Biochemist: The target is an AraC effector-binding domain-containing protein from Alphaproteobacteria.

Target sequence: MACSIVTVDRQLTAVVKAKVPFPEIPMAQRSARAAIDAALPSLDAGPLGRPLTRFRTPAKDALDMEIGTIVGQSFAGRGEIVPSDLPAGRAAHFQLKGPFDGMPGAWQTLFAWCAAEKLELTGINWEIYMPWQGVDPAKLETDLYALLA

Starting binder: QEFAEEFEDLTEEEMEELLRQMQEFAEEVLEEMRRKEARGELDQDDFFVSSSVLYYFGIVQAFFLYFRR

Here is the predicted structure of the unmutated complex.
Amino acid sequence: MACSIVTVDRQLTAVVKAKVPFPEIPMAQRSARAAIDAALPSLDAGPLGRPLTRFRTPAKDALDMEIGTIVGQSFAGRGEIVPSDLPAGRAAHFQLKGPFDGMPGAWQTLFAWCAAEKLELTGINWEIYMPWQGVDPAKLETDLYALLA
Amino acid sequence: QEFAEEFEDLTEEEMEELLRQMQEFAEEVLEEMRRKEARGELDQDDFFVSSSVLYYFGIVQAFFLYFRR
């Protein structure tokens, strides 16, 4: 079975926080990523890790996101870019392999598995992506996490 | 669980309409991504955008199918 429970350590992040309606998600992602990319060389955030997006459980009219990248050390915020983290704890994990057509099904699989296993969710979820290298979409790997209570 | 509280105000009809609208938008995002892929124009932002749109759609759909009974 592809779903599992894992123990994750706290991971420091540099992010832009955005809570936006569904149709505004593309611009929120693009704007945040551009701001992160422009600021990263001067943030003194240590070695960079993988890009991520952290979510809280969606409202009916908005998605609450932290958009950014894992970093190696704490740093002082700059403009809209703030220090944050991916919390430590137990998490339900699923790795999506291949193109993003499979993303809704992957999250559905993970949440259905959590329900079947009677796991309590915190409402904090995140995706960790591959660093961009012009990868063939069929070879993409995306790690999905749902933090457990 | 905190997830269910955000959707308690919606009737079944309102929830189904929300999902239809989200599915249509998600399909448009995916189609644009496929067109860009065919032209060799995908970039990493297309990746992040589609992932977040598809996350939201997938989670709301899962809530409707598996948790709201």

Structural biologist: Every structure and every change in binding described here is a prediction, not a measurement.

Biochemist: The first design changes binder glutamate 2 to isoleucine, methionine 22 to glutamate and phenylalanine 57 to tyrosine. What do the originals touch?

Structural biologist: Glu2, in a loop, has no steady partner, while helical Met22 and Phe57 meet target Phe22 and Pro104, respectively. In silico, the design ties with the start, which remains the running best. Ile2 reaches target Thr57, Leu121 and Gly123, but binder Asp9 loses its salt bridge to target Lys60, so gains and losses may cancel.

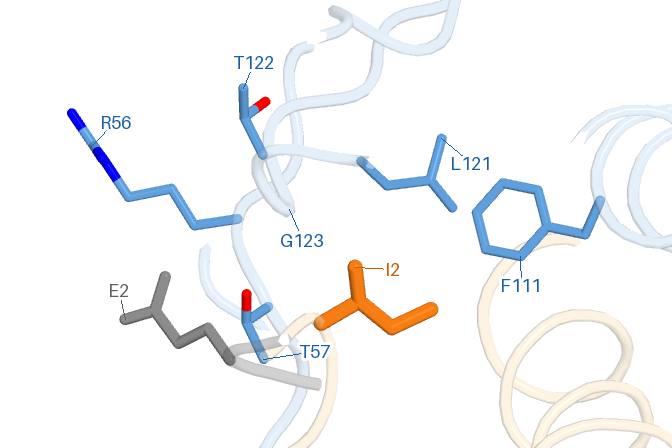
Glutamate 2 to isoleucine near target Thr57, Leu121 and Gly123, with the old side chain gray, the new one orange and target residues blue. The close-ups each come from a single predicted structure, whose polar contacts are dashed; some don't hold up in repeat predictions, and the text doesn't count them.

Biochemist: What about serine 50 to phenylalanine, in the binder's second helix?

Structural biologist: Ser50 only grazes target Phe100. The replacement outperforms the start in silico and becomes the running best. The ring lies against target Phe100, Met103 and Pro104, and binder Leu30, Met33 and Arg34 also gather on Phe100. It probably covers a hydrophobic patch that small, polar serine leaves open.

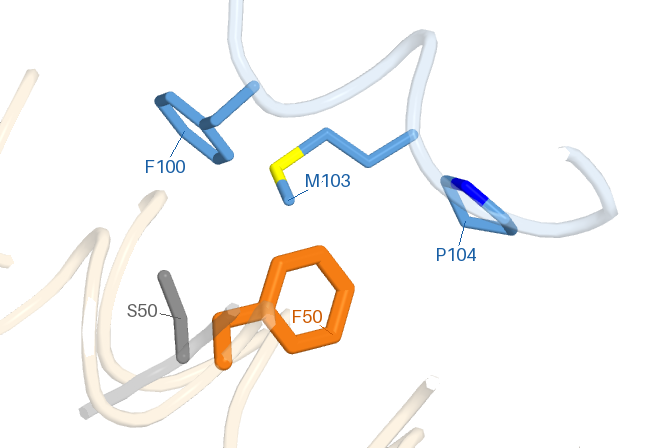
Serine 50 to phenylalanine beside target Phe100, Met103 and Pro104.

Biochemist: And glutamate 2 to arginine?

Structural biologist: Glu2 now rests against target Thr57. Reversing the charge makes no appreciable difference in silico, and the running best stays. Arg2 merely brushes Thr57, suggesting that this contact matters little.

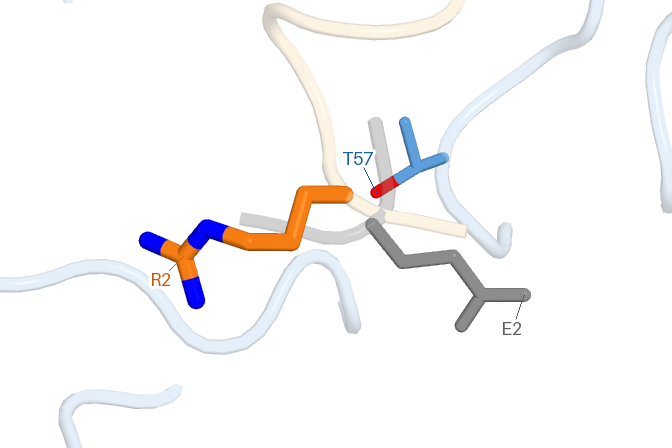
Glutamate 2 to arginine near target Thr57.

Biochemist: Suppose we combine arginine 34 to lysine, phenylalanine 47 to isoleucine, valine 49 to threonine and tyrosine 66 to tryptophan.

Structural biologist: Arg34 touches target Phe100, and Phe47 sits among target Phe100, Met103, Tyr129 and Trp132. Val49 meets target Pro26 and Arg30, and Tyr66 target Ala112 and Ala115. This design underperforms the running best badly in silico. Lys34 gains a salt bridge to target Asp101 and Thr49 keeps its neighbors, but Ile47 loses Met103 and Tyr129, and Trp66 loses Ala112. Removing a ring from the aromatic cluster is a plausible cause, though not an isolated one.

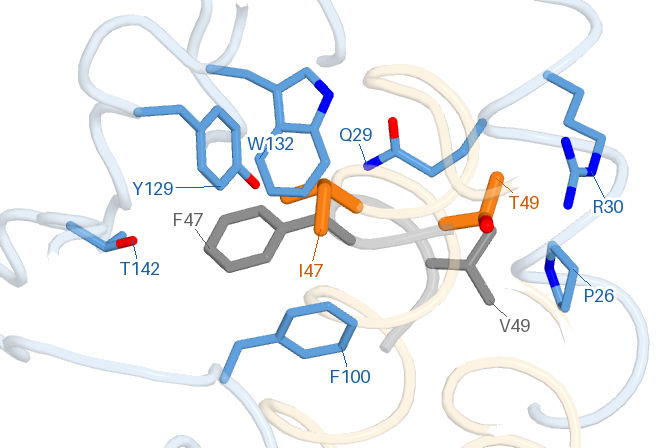
Phenylalanine 47 to isoleucine and valine 49 to threonine, with target Pro26, Arg30, Phe100, Tyr129 and Trp132.

Biochemist: How about leucine 42 to tryptophan, tyrosine 56 to histidine, phenylalanine 57 to arginine and glutamine 61 to tyrosine?

Structural biologist: Loop residue Leu42 touches target Phe100 and Trp132. Tyr56 lies among target Phe22, Ile25, Pro58 and Leu63, hydrogen-bonding to the backbone of target Ala59 and Ala62. Phe57 skims target Phe22 and Gln108, and Gln61 leans on Gln108. In silico, the combination underperforms by a wide margin. Trp42 adds target Pro99 and Arg57 bonds to the target's Pro104 backbone, but Tyr61 scarcely reaches Gln108, and His56 loses Pro58 and the hydrogen bonds. Polar replacements beside hydrophobic surface may be costly.

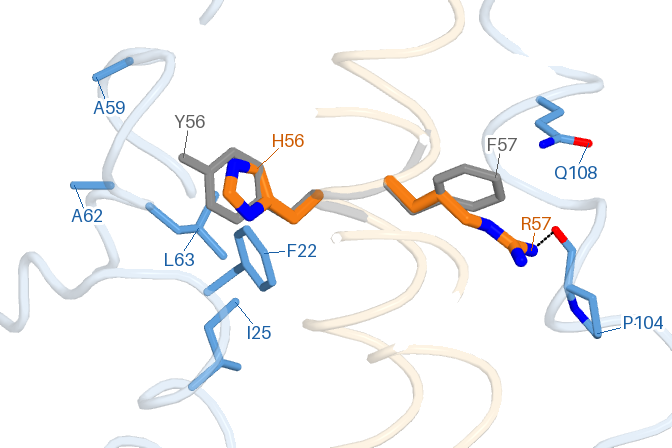
Tyrosine 56 to histidine and phenylalanine 57 to arginine, with target Phe22, Ile25, Leu63, Pro104 and Gln108.

Biochemist: What does glutamine 1 to aspartate do?

Structural biologist: Gln1, at the binder's tip, touches target Leu121. The design draws level in silico and is not kept. Asp1 has no lasting partner, so that contact looks dispensable.

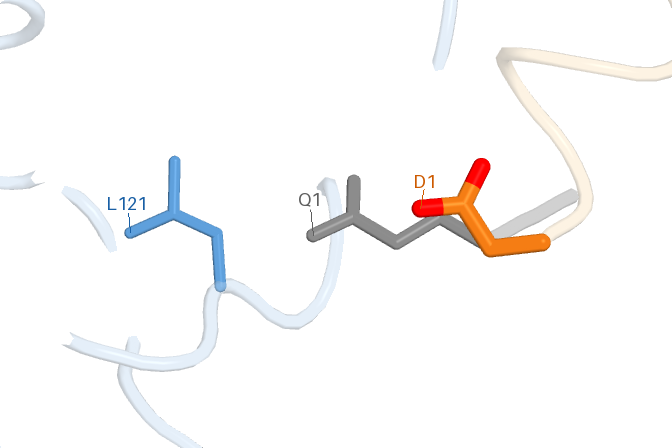
Glutamine 1 to aspartate near target Leu121.

Biochemist: Then take phenylalanine 3 to leucine, phenylalanine 25 to leucine and phenylalanine 47 to leucine.

Structural biologist: Phe3 meets target Thr57, Phe25 in the first helix covers target Phe22, Pro23 and Pro26, and Phe47 occupies the aromatic cluster. The design heavily underperforms in silico. Leu3 adds target Pro58, but Leu25 keeps only Phe22, and Leu47 loses target Met103 and Tyr129 while gaining Leu140. Like isoleucine, leucine may be too small at 47, although the other replacements could share the blame.

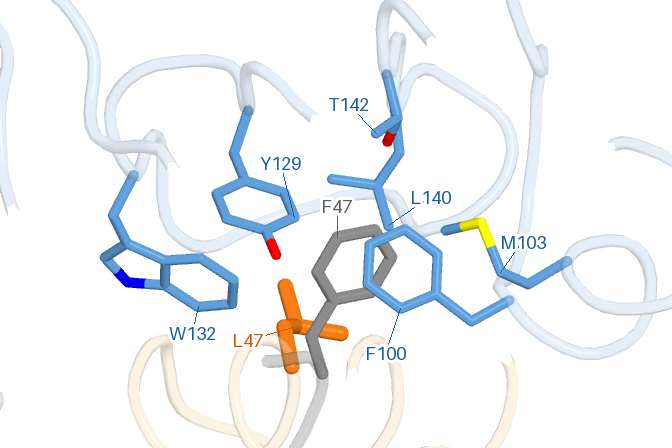
Phenylalanine 47 to leucine among target Phe100, Met103, Tyr129, Trp132 and Leu140.

Biochemist: What happens with phenylalanine 25 to methionine, glutamate 37 to aspartate, glutamine 44 to leucine and tyrosine 55 to isoleucine?

Structural biologist: Phe25 covers that same patch, Glu37 touches target Phe100, and Gln44 hydrogen-bonds to the backbone of target Met130 and Trp132. Tyr55 nestles among target Phe55, Leu63, Trp107 and Phe111, hydrogen-bonding to target Asn125. In silico, this underperforms severely. The binder cannot be placed reliably, so there are no new contacts to interpret. Losing rings and backbone bonds together may remove too much.

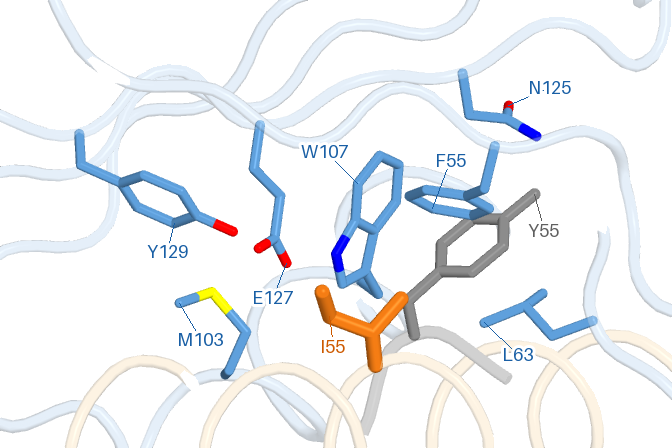
Tyrosine 55 to isoleucine, with target Phe55, Leu63, Trp107 and Asn125.

Biochemist: Consider methionine 33 to alanine, leucine 54 to phenylalanine, tyrosine 56 to leucine and glycine 58 to proline.

Structural biologist: Met33 touches target Phe100, Leu54 meets target Met103 and Pro104, Tyr56 makes its backbone bonds, and Gly58 grazes target Trp107, Gln108 and Phe111. The set underperforms in silico. Ala33 still reaches Phe100, Phe54 adds target Asp101, and Leu56 loses the hydrogen bonds. Pro58 fits more closely against the target, but proline within a helix may impose strain that outweighs this.

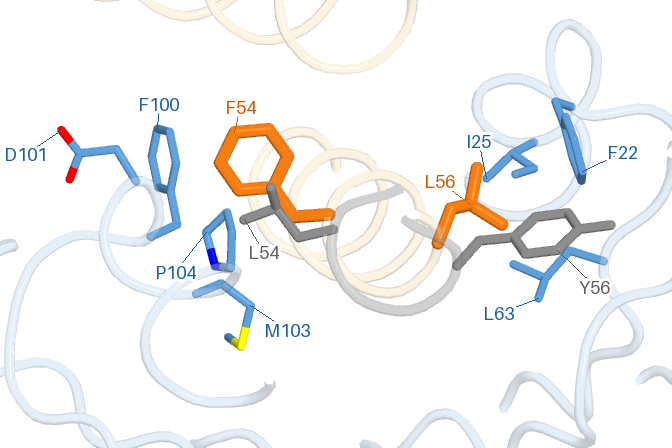
Tyrosine 56 to leucine and leucine 54 to phenylalanine, with target Phe22, Ile25, Leu63, Met103 and Pro104.

Biochemist: And aspartate 9 to glycine, tyrosine 55 to phenylalanine, tyrosine 56 to leucine and phenylalanine 63 to tyrosine?

Structural biologist: Asp9 and Phe63 have no steady target partners here, while both tyrosines hydrogen-bond from their pockets. In silico, the design underperforms the running best. Binder Phe55 keeps its neighbors without the bond to target Asn125, Leu56 touches only target Phe22 and Pro58, and Gly9 and Tyr63 stay clear. Lost bonds or a floppier glycine loop could contribute.

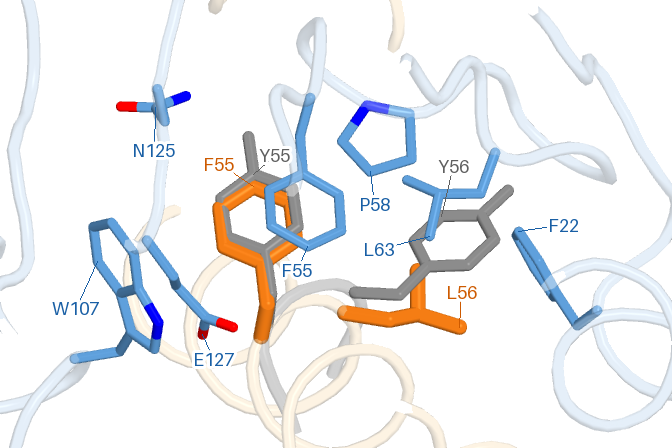
Tyrosine 55 to phenylalanine and tyrosine 56 to leucine, with target Phe22, Phe55, Pro58, Trp107 and Asn125.

Biochemist: What of methionine 33 to alanine, serine 51 to alanine and tyrosine 56 to leucine?

Structural biologist: Met33 touches target Phe100, Ser51 hydrogen-bonds to target Glu127, and Tyr56 bonds to the target backbone. This trio underperforms in silico. Ala51 trades its bond for contact with target Tyr129, and Leu56 meets target Phe22 and Pro58. Ala33 keeps Phe100, but binder Arg34 and Glu37 lose it, perhaps weakening that patch.

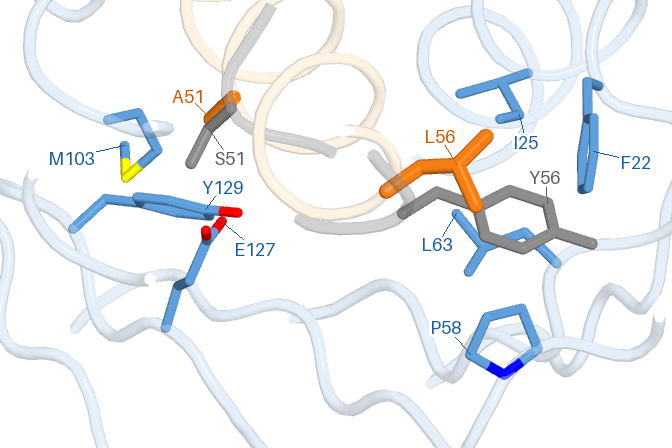
Tyrosine 56 to leucine and serine 51 to alanine, with target Phe22, Pro58, Glu127 and Tyr129.

Biochemist: Now serine 51 to alanine, leucine 54 to methionine, tyrosine 55 to phenylalanine and tyrosine 56 to leucine?

Structural biologist: Ser51 and both tyrosines make the hydrogen bonds just described, and Leu54 touches target Met103 and Pro104. In silico, the design outperforms the running best and takes its place, with all four replacements kept. Ala51 meets target Tyr129, Met54 and binder Phe55 keep their neighbors, and Leu56 touches target Phe22 and Pro58. Hydrophobic fit may compensate for the lost bonds, since burying polar groups means stripping away water. Only Met54 is new, but it never appears alone, and the contacts do not explain why this combination differs from the earlier Leu56 designs.

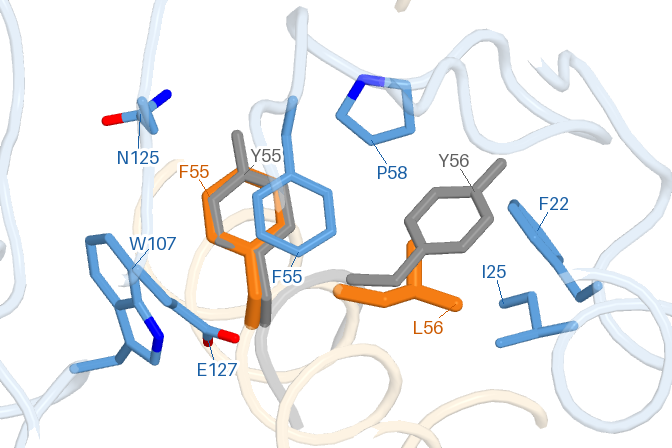
Tyrosine 55 to phenylalanine and tyrosine 56 to leucine, with target Phe22, Phe55, Pro58, Trp107 and Asn125.

Biochemist: What about binder phenylalanine 55 to methionine?

Structural biologist: The ring sits among target Phe55, Leu63, Trp107, Phe111 and Asn125. This single replacement underperforms sharply in silico. Met55 gains target Glu127 but loses Leu63, Phe111 and Asn125. The pocket probably needs a broad aromatic ring, which tyrosine and phenylalanine supply and methionine and isoleucine do not.

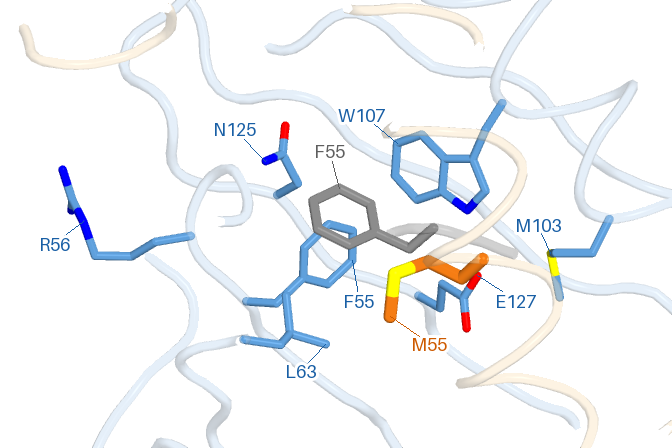
Phenylalanine 55 to methionine among target Phe55, Leu63, Trp107, Asn125 and Glu127.

Biochemist: And isoleucine 59 to serine, one helical turn along?

Structural biologist: Ile59 touches target Pro58 and Phe111. The design holds even in silico, so isoleucine stays. Ser59 keeps both contacts, and binder Phe55 and Val60 now reach Pro58, possibly making up for the lost bulk.

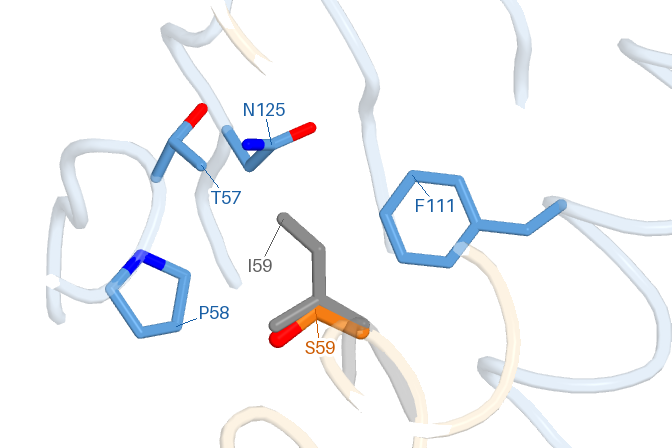
Isoleucine 59 to serine near target Pro58 and Phe111.

Biochemist: In the binder's loops, how do glutamate 2 to arginine, phenylalanine 7 to leucine and aspartate 43 to threonine fare?

Structural biologist: Glu2 now forms a salt bridge with target Arg56. Phe7 skims target Thr57, Pro58 and Lys60, and Asp43 skims target Arg30 and Trp132. Together the replacements outperform the running best in silico, and all are carried forward. The new side chains touch the target only lightly, so their contacts do not explain the gain. A new salt bridge from binder Glu6 to target Lys19 may help.

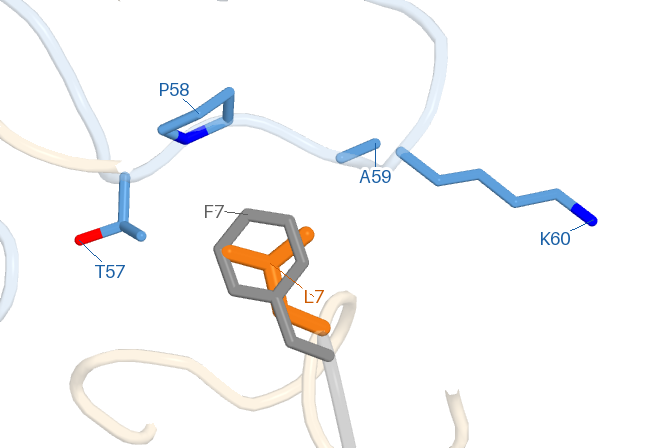
Phenylalanine 7 to leucine near target Thr57, Pro58, Ala59 and Lys60.

Biochemist: What follows from aspartate 46 to serine?

Structural biologist: Asp46, early in the second helix, forms a salt bridge with target Arg30. In silico the result is a draw, and aspartate stays. Ser46 has no steady partner, so the bridge seems to add little, perhaps because water competes for the charges.

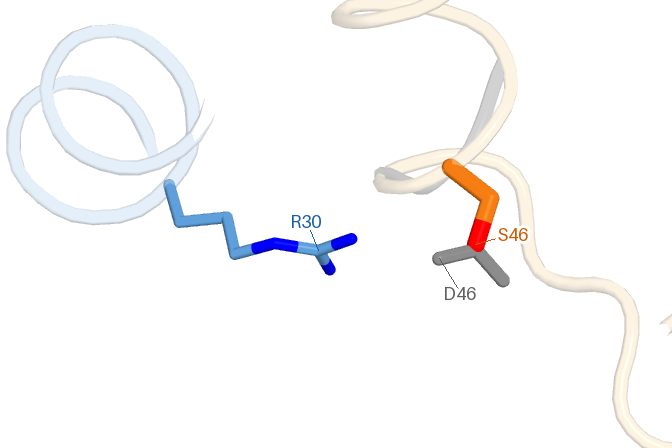
Aspartate 46 to serine near target Arg30.

Biochemist: How about glutamine 44 to aspartate, aspartate 45 to glycine and phenylalanine 55 to methionine?

Structural biologist: Gln44 bonds to the backbone of target Met130 and Trp132, Asp45 brushes target Arg30 and Arg33, and binder Phe55 fills its pocket. The design underperforms in silico. Asp44 loses the hydrogen bonds, Gly45 hardly reaches Arg30, and Met55 again loses target Leu63, Phe111 and Asn125. Methionine is a likely contributor, given its effect alone, though the drop is smaller here.

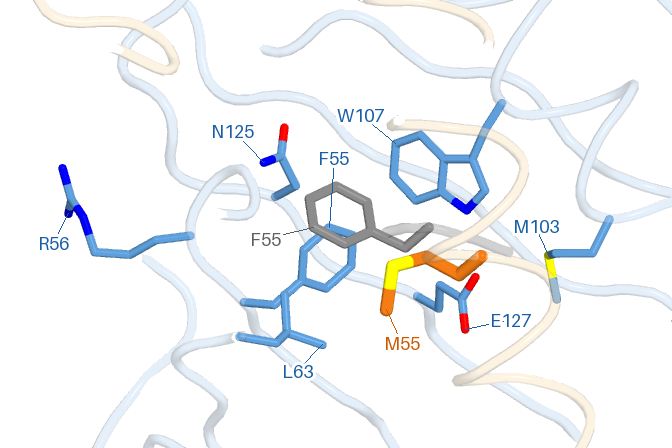
Phenylalanine 55 to methionine among target Phe55, Leu63, Trp107, Asn125 and Glu127.

Biochemist: And glutamate 6 to phenylalanine, valine 49 to phenylalanine and phenylalanine 50 to glutamate?

Structural biologist: Glu6 pairs with target Lys19, Val49 touches target Pro26 and Arg30, and Phe50 covers target Phe100, Met103 and Pro104. In silico, this underperforms the running best by far. Phe6 finds no steady partner, Phe49 keeps valine's neighbors, and Glu50 retains only Phe100. A charge on that hydrophobic patch is probably costly, although the lost salt bridge may matter too.

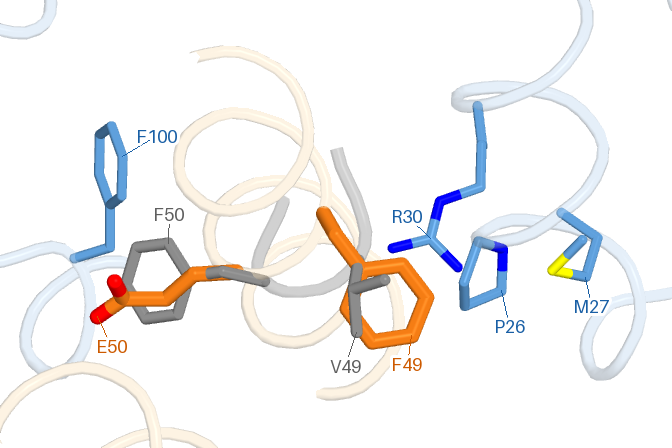
Valine 49 to phenylalanine and phenylalanine 50 to glutamate near target Pro26, Arg30 and Phe100, with the old binder laid onto the new pose.

Biochemist: Which design is best overall?

Structural biologist: The one carrying Arg2, Leu7, Thr43, Phe50, Ala51, Met54, Phe55 and Leu56. It far outperforms the start in silico, with a confidently predicted interface.

Final binder: QRFAEELEDLTEEEMEELLRQMQEFAEEVLEEMRRKEARGELTQDDFFVFASVMFLFGIVQAFFLYFRR

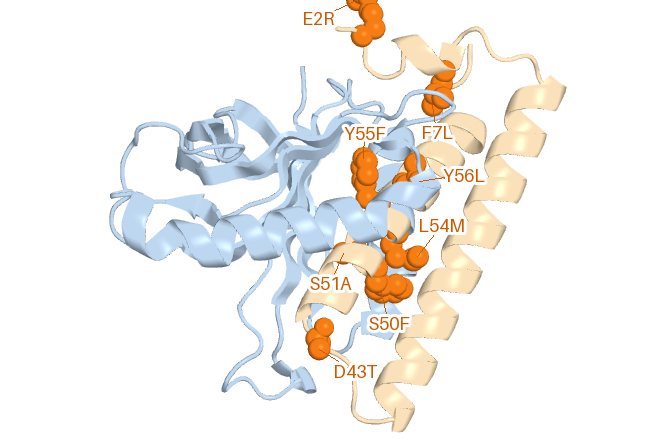
The whole final complex, with the target pale blue, the binder pale orange and side chains that differ from the start as orange spheres.

Biochemist: So what does this target want from a binder?

Structural biologist: The predictions favor a largely hydrophobic second helix. The clearest preferences are aromatic rings at binder position 50, against target Phe100, Met103 and Pro104, and at 55, in the pocket lined by target Phe55, Trp107 and Phe111. Evidence from combined replacements also favors phenylalanine at 47, glutamine at 44 for its backbone bonds, and the set of Ala51, Met54 and Leu56 alongside binder Phe55. Binder positions 1, 2, 46 and 59 appear tolerant. The predictions argue against giving up the ring at 55 and, less certainly, against smaller side chains at 25 or 47, a charge at 50 and proline within the helix.